# A nanobody against an iron-sulfur cluster assembly accessory protein

The target was an iron-sulfur cluster assembly accessory protein from Candidatus Methanollivieraceae, possibly a single domain of it. Its site lay mainly on β-strands, where exposed backbone and hydrophobic side chains were flanked by charged residues, loops and a helix.

Target sequence: MVTVTNRAADEIKKILEEEGKEDRLLRIYLAEVDYNGPRYALKLEKGISEDDVKVERNGIGVVFERSLEIELKESQIDYIDDSCGSGFAVRDQNVGGCGYNCGSCGRC

Starting nanobody: QVQLVESGGGLVQAEGSLRLSCLVSGDDAMLAELGWYRQAPGKQREFVARINYLQPIQYADSVRGRFTISKDNSKKTLYLQMGSLQPEDTAVYYCRLNDLGTYWGQGTQVTVSS

This is the structural model for those sequences.
Amino acid sequence: MVTVTNRAADEIKKILEEEGKEDRLLRIYLAEVDYNGPRYALKLEKGISEDDVKVERNGIGVVFERSLEIELKESQIDYIDDSCGSGFAVRDQNVGGCGYNCGSCGRC
Amino acid sequence: QVQLVESGGGLVQAEGSLRLSCLVSGDDAMLAELGWYRQAPGKQREFVARINYLQPIQYADSVRGRFTISKDNSKKTLYLQMGSLQPEDTAVYYCRLNDLGTYWGQGTQVTVSS
Repeated sequence: MVTVTNRAADEIKKILEEEGKEDRLLRIYLAEVDYNGPRYALKLEKGISEDDVKVERNGIGVVFERSLEIELKESQIDYIDDSCGSGFAVRDQNVGGCGYNCGSCGRC
Repeated sequence: QVQLVESGGGLVQAEGSLRLSCLVSGDDAMLAELGWYRQAPGKQREFVARINYLQPIQYADSVRGRFTISKDNSKKTLYLQMGSLQPEDTAVYYCRLNDLGTYWGQGTQVTVSS
């Protein structure tokens, strides 16, 4: 099942508190499919629909479309803070682990 | 209704600079993923840059170090600052909004002469 690291949970809680959006959920959605495979994006979401799955992970409400449940089964939401930039990332262990992090930082 | 309106394209000499703007309408659109794509004659549309306030900014390798994506939430505007322009950068540049669906602007022509 999708997981949220301690670091990512802490950073999300900061954002929710600072922006006064404590009741928002973290949505994972399919942004595009390209030659490197699917790319997932994140946004803060106000509500859910009957087509969504909601789970609670590490104190964070996470929501995604039911059709993505299988693809996101071993996904992890982490916070990346390195020389290439900082921000949240969706990691997918099923594709070898480097598609989202190693590729983006290959030349840093 | 989501609307994306690009502006700022034009003709520029090689090594020149140009700044593109995209006016973004729609509730919470500035919280979604925004990006720039381009399509040169006879080629497929390709990714240039994307910004999402929760995730790291990303650039295509061909523009990294020369182009800068940014946004101004108060003006609801996405920007692409293009520097060190080369003839290979000649294309129609498109603004993209990705918020559970994909929305495209009309495009703005950028032509870089040698």

All structures described here, and all gains, losses and ties, were computational estimates rather than measurements. Numbering runs sequentially along each chain and follows no antibody scheme. Every mutation was made in the nanobody, and each design was built on and compared with the reference, the best design up to that point.

## CDR2 and the target's strands

The first design, Arg50Ser with Tyr53Ser in CDR2, was a far poorer predicted binder than the starting nanobody. Arg50 had formed a salt bridge with target Glu32 and lain against target Arg39 despite their like charges, while Tyr53 had rested on target Leu44. The variant could not be placed reliably. Serine was probably too short to replace one or both side chains.

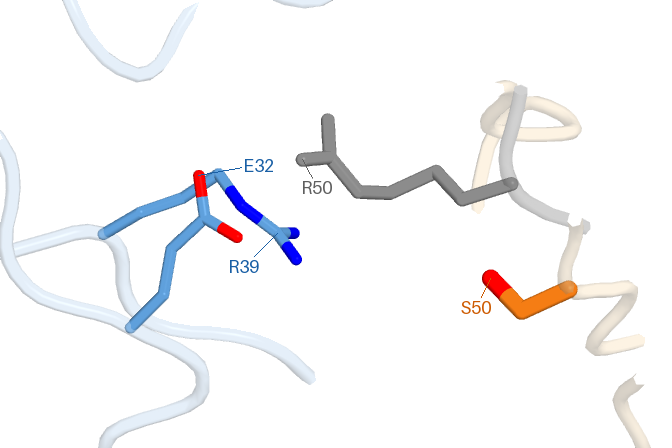
Arg50Ser beside target Glu32 and Arg39, with the old side chain in gray, the new one in orange and target residues in blue. In every panel, a dashed line is a polar contact in that particular model; the text counts only contacts that most of the models share.

With Glu33Asp in CDR1 and Asn52Phe in CDR2, the modelled interaction got much weaker. Glu33 had paired with target Arg39, and Asn52 had hydrogen-bonded to the backbone of target Leu42. No dependable complex emerged. Aspartate kept the charge with less reach, and a phenyl ring could not make the hydrogen bond, so either change might have been responsible.

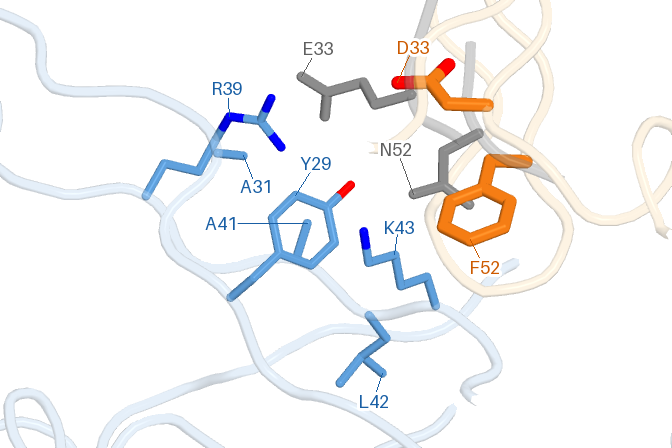
Glu33Asp and Asn52Phe, with target Arg39, Ala41, Leu42 and Lys43.

Leu54Trp in CDR2, combined with Arg96His in CDR3, was predicted to bind much more weakly. Leu54 had packed against target Leu42, Lys43 and Phe88, its backbone hydrogen-bonded to that of Phe88. Tryptophan kept that bond and traded Lys43 for target Ile15, Leu26 and Leu44. His96 lost the arginine's bonds to target Glu32 and the Ala31 backbone. The nanobody's Asn52 also lost its bond to target Leu42, suggesting that the larger ring gained its contacts by displacing the loop.

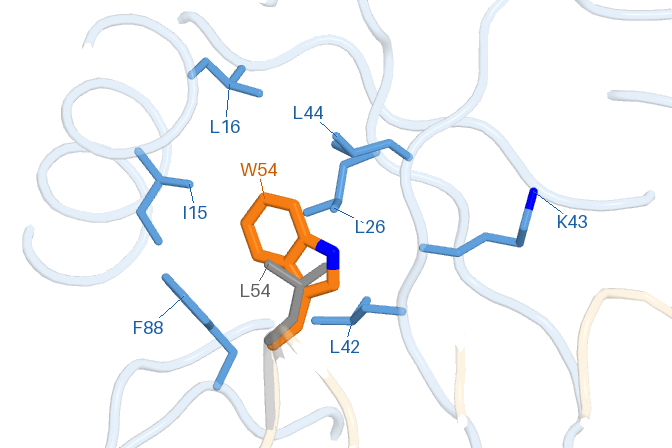
Leu54Trp among target Ile15, Leu26, Leu42, Leu44 and Phe88.

Asn52Val and Gln55Phe together gave a far poorer predicted binder. Both original amides had hydrogen-bonded to target backbone, Asn52 at Leu42 and Gln55 at Leu42 and Phe88. The variant's position was uncertain, plausibly because hydrophobic side chains left those backbone groups without partners.

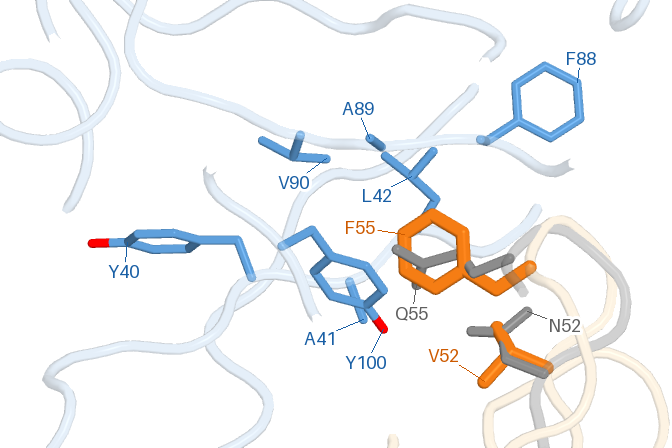
Gln55Phe and Asn52Val near target Ala41, Leu42 and Phe88.

The design carrying Leu54Tyr and the CDR3 mutation Asn98Phe was expected to be a much weaker binder. Asn98 had packed on target Ala31 and hydrogen-bonded to its backbone, while its own backbone bonded to target Tyr29. No trustworthy arrangement was found. The new rings may have been too bulky for these spots, and phenylalanine offered no polar group.

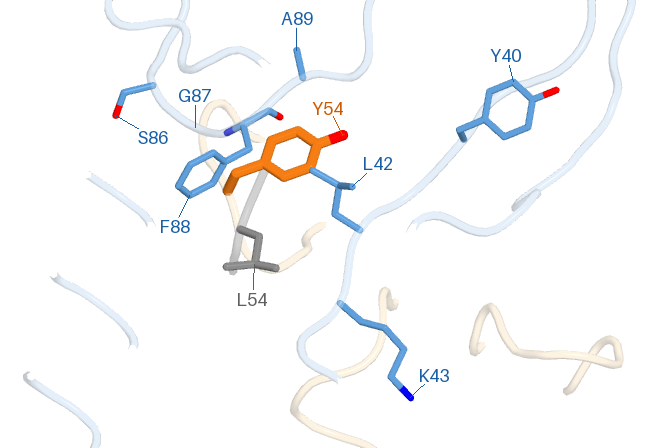
Leu54Tyr, laid onto the earlier design's pose, with target Leu42, Lys43 and Phe88.

## The charged rim and the CDR2 tip

The modelled interaction weakened sharply with Asp28Asn in CDR1 and Asp99Asn in CDR3. The aspartates had formed salt bridges with target Lys46 and Lys43, respectively, and without them the binding mode was unresolved. Because asparagine is nearly the same shape, the result pointed to a need for negative charge at one or both positions.

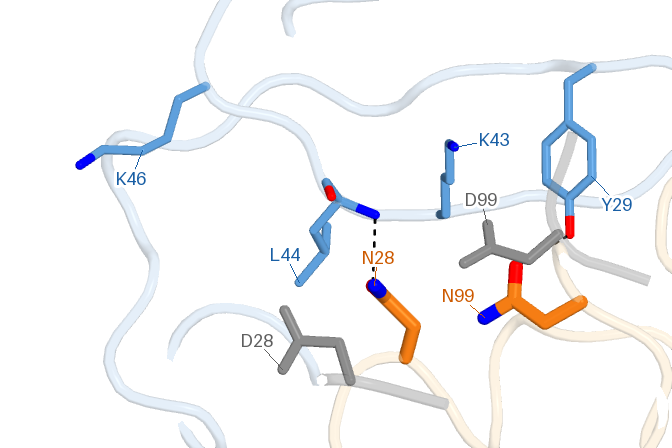
Asp99Asn and Asp28Asn, with target Lys43 and Lys46.

Arg50Trp with Pro56Gln, both in CDR2, was predicted to bind far more weakly, again without a credible placement. Tryptophan could not reproduce the salt bridge from Arg50 to target Glu32. Pro56 had sat against target Ser86 and Gly87, and glutamine may have cost the loop both that close fit and some rigidity.

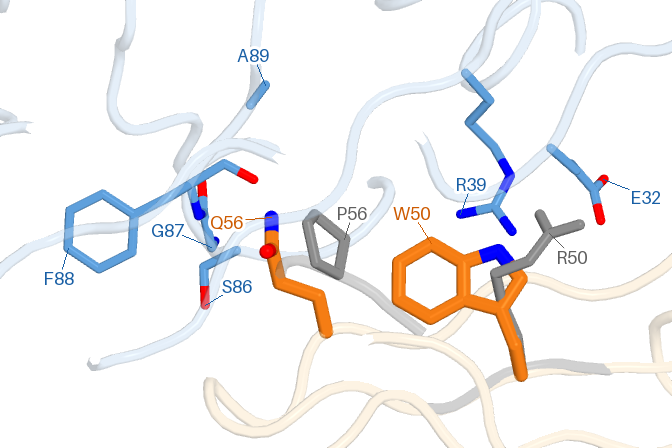
Pro56Gln and Arg50Trp, laid onto the earlier design's pose, with target Glu32, Arg39, Ser86 and Gly87.

Pairing Leu54Ile with Arg96Asn produced a much poorer predicted binder. Isoleucine retained the packing on target Leu42 and Phe88 and the backbone bond, but lost target Lys43. Asn96 made no lasting contact in place of the arginine's bonds to target Ala31 and Glu32. Elsewhere, the nanobody's Leu100 left target Tyr29, and its Tyr53 gained a hydrogen bond to target Glu19. The penalty could not be assigned to either mutation alone.

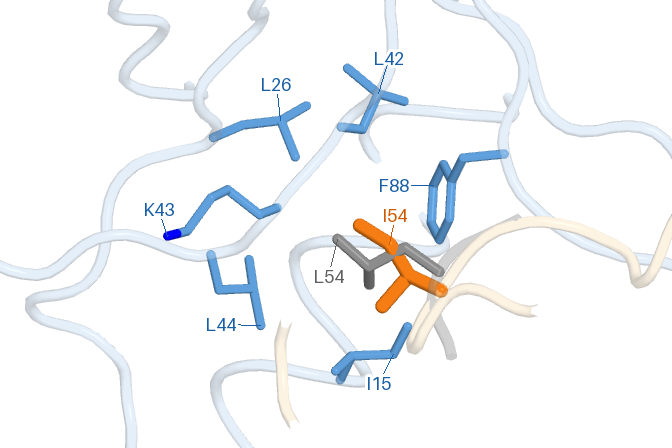
Leu54Ile beside target Leu42, Lys43 and Phe88.

Asp28Thr with Tyr53Phe was also expected to be a far weaker binder, and its orientation remained in doubt. Threonine removed the charge that had paired with target Lys46. Phenylalanine kept the ring that had lain on target Leu44 but lacked a hydroxyl, which may have mattered so near target Glu19.

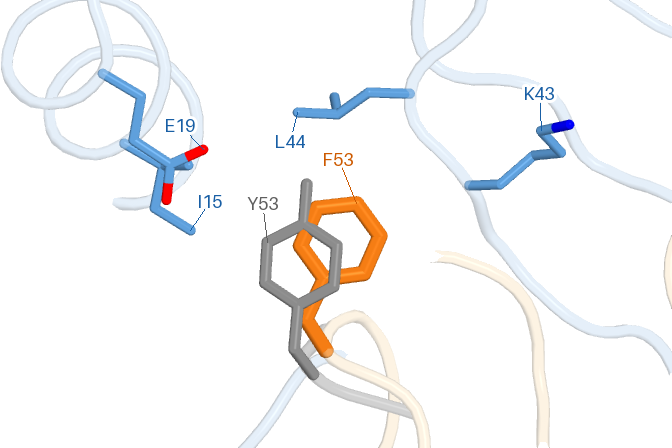
Tyr53Phe, laid onto the earlier design's pose, with target Ile15, Glu19 and Leu44.

Asp28Glu, together with Gln58Arg in CDR2, was predicted to bind more tightly. Where aspartate had paired with target Lys46, glutamate packed against that lysine and formed a salt bridge with target Arg24. Gln58 had only grazed target Ser104, and Arg58 found no steady partner. The nanobody's framework Arg64 gained a hydrogen bond to the backbone of target Cys108, while its Arg50 lost the bridge to target Glu32. A longer acid plausibly suited this basic patch, though its effect was not isolated. This design became the reference.

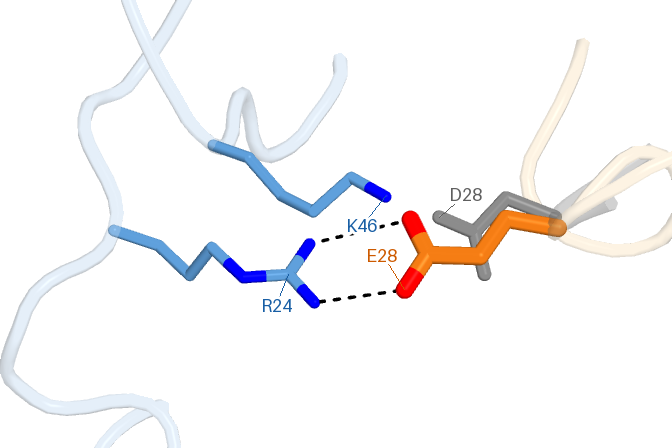
Asp28Glu with target Arg24 and Lys46.

With Leu54Met and Pro56Gln, the modelled interaction became much weaker than that of the new reference, and no well-defined complex formed. Flexible chains had replaced the leucine against target Leu42 and Phe88 and the proline against target Ser86 and Gly87. Hydrophobicity at position 54 was evidently not enough to preserve the fit in this pairing.

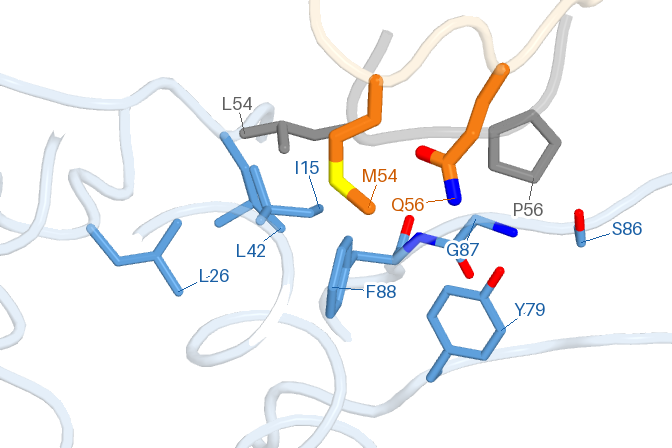
Leu54Met and Pro56Gln, laid onto the earlier design's pose, with target Leu42, Ser86, Gly87 and Phe88.

## CDR3 and the target's helix

Arg96Ser with Asn98His left predicted binding about unchanged, and the reference was retained. Serine gave up the bonds to target Ala31 and Glu32, but also removed a positive charge close to target Arg39. Histidine kept the backbone bond to target Tyr29 and the packing on Ala31, losing the hydrogen bond to the latter. The nanobody's Leu100 again left target Tyr29. Arg96 thus appeared dispensable here, which cast more suspicion on the Leu54 mutations that had accompanied its earlier replacements.

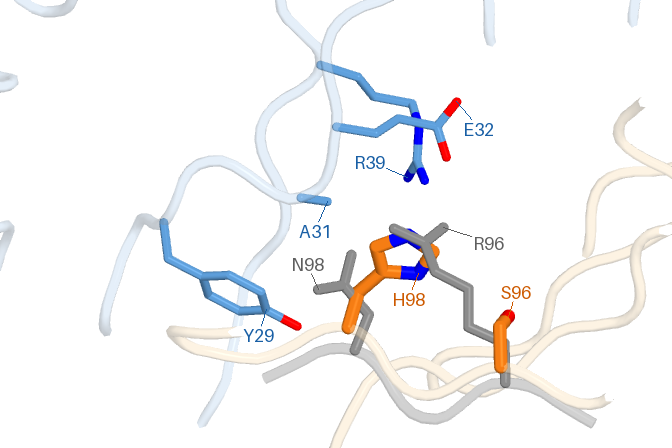
Asn98His and Arg96Ser, with target Tyr29, Ala31, Glu32 and Arg39.

Tyr53Arg, with Thr102Ser in CDR3, was a better predicted binder. In the reference, Tyr53 had only brushed target Ile15, Glu19 and Leu44, whereas arginine formed a salt bridge with Glu19 on the helix. Neither residue at position 102 made steady contact, so the new charge pair was the likelier cause. Both mutations passed into the next reference.

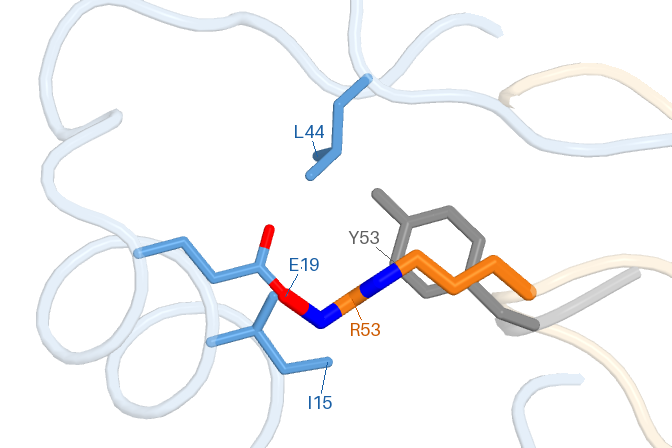
Tyr53Arg beside target Ile15, Glu19 and Leu44.

## CDR2 and neighboring CDR1

Asn52Val with Leu54Val was predicted to bind far more weakly and could not be positioned with any certainty. Valine at 52 had no side-chain group to bond to the backbone of target Leu42. At 54, it was probably too short to span target Leu42, Lys43, Leu44 and Phe88 as leucine had.

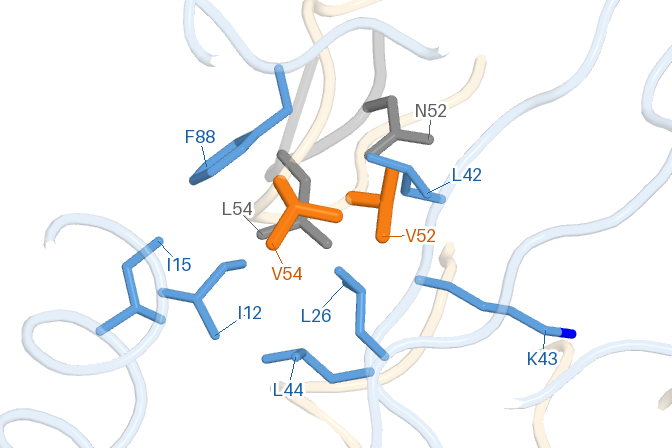
Leu54Val and Asn52Val near target Leu42, Lys43, Leu44 and Phe88.

The reversion Glu28Asp, accompanied by Arg50Gly, was expected to be a weaker binder. Aspartate lost the bridge to target Arg24, consistent with a need for reach. Glycine lost the packing on target Arg39, and the nanobody's Arg58 moved against that residue, replacing one like-charge encounter with another. Removing an apparently repulsive arginine therefore brought no net benefit in this pairing.

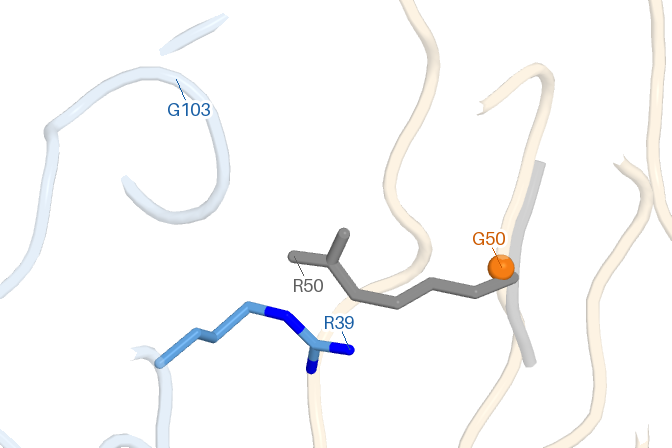
Arg50Gly with target Arg39 and Gly103.

With Met30Phe and Leu31Asp in CDR1, the modelled interaction got stronger, and both were kept. Position 30 had no steady contact before or after. Leu31 had lightly touched target Lys21, Arg24 and Lys43, and Asp31 only skimmed target Leu42 and Lys43. The nanobody's Pro56 gained packing on target Ile80. An acid may have suited the basic surroundings, but the contacts did not clearly explain the gain.

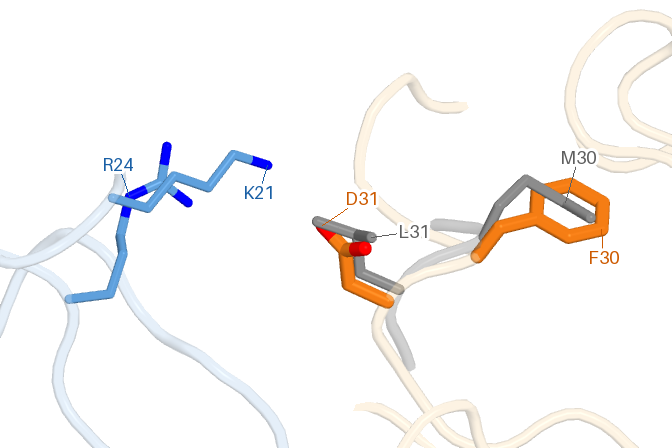
Leu31Asp and Met30Phe, with target Lys21 and Arg24.

## The assembled interface

That design was the best overall, carrying Asp28Glu, Met30Phe, Leu31Asp, Tyr53Arg, Gln58Arg and Thr102Ser. It was a far better predicted binder than the starting nanobody, with a confidently modelled interface in which Glu28 paired with target Lys46.

Final nanobody: QVQLVESGGGLVQAEGSLRLSCLVSGDEAFDAELGWYRQAPGKQREFVARINRLQPIRYADSVRGRFTISKDNSKKTLYLQMGSLQPEDTAVYYCRLNDLGSYWGQGTQVTVSS

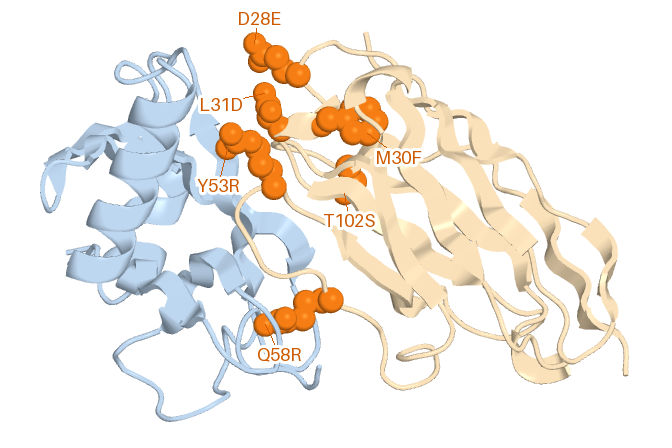
The whole final complex, with the target in pale blue, the nanobody in pale orange and the side chains that differ from the start as orange spheres.

## What the target wants

The predictions favored a closely fitted CDR2: Leu54 against target Leu42 and Phe88, the amides of Asn52 and Gln55 bonded to the target's strand backbone, and Pro56 against target Ile80, Ser86 and Gly87. Around it they favored complementary charges of sufficient reach, with Glu28 facing target Arg24 or Lys46, Glu33 facing target Arg39, Asp99 facing target Lys43, and Arg53 facing target Glu19. In CDR3, position 98 lay against target Tyr29 and Ala31 and accepted asparagine or histidine, the latter alongside serine at 96.

The changes to avoid were replacing Leu54, even with a close relative, making the backbone-binding amides hydrophobic, neutralizing the acids, and substituting Arg50 or Pro56. Since mutations always came in pairs, these preferences remained inferences, best supported where different pairings agreed.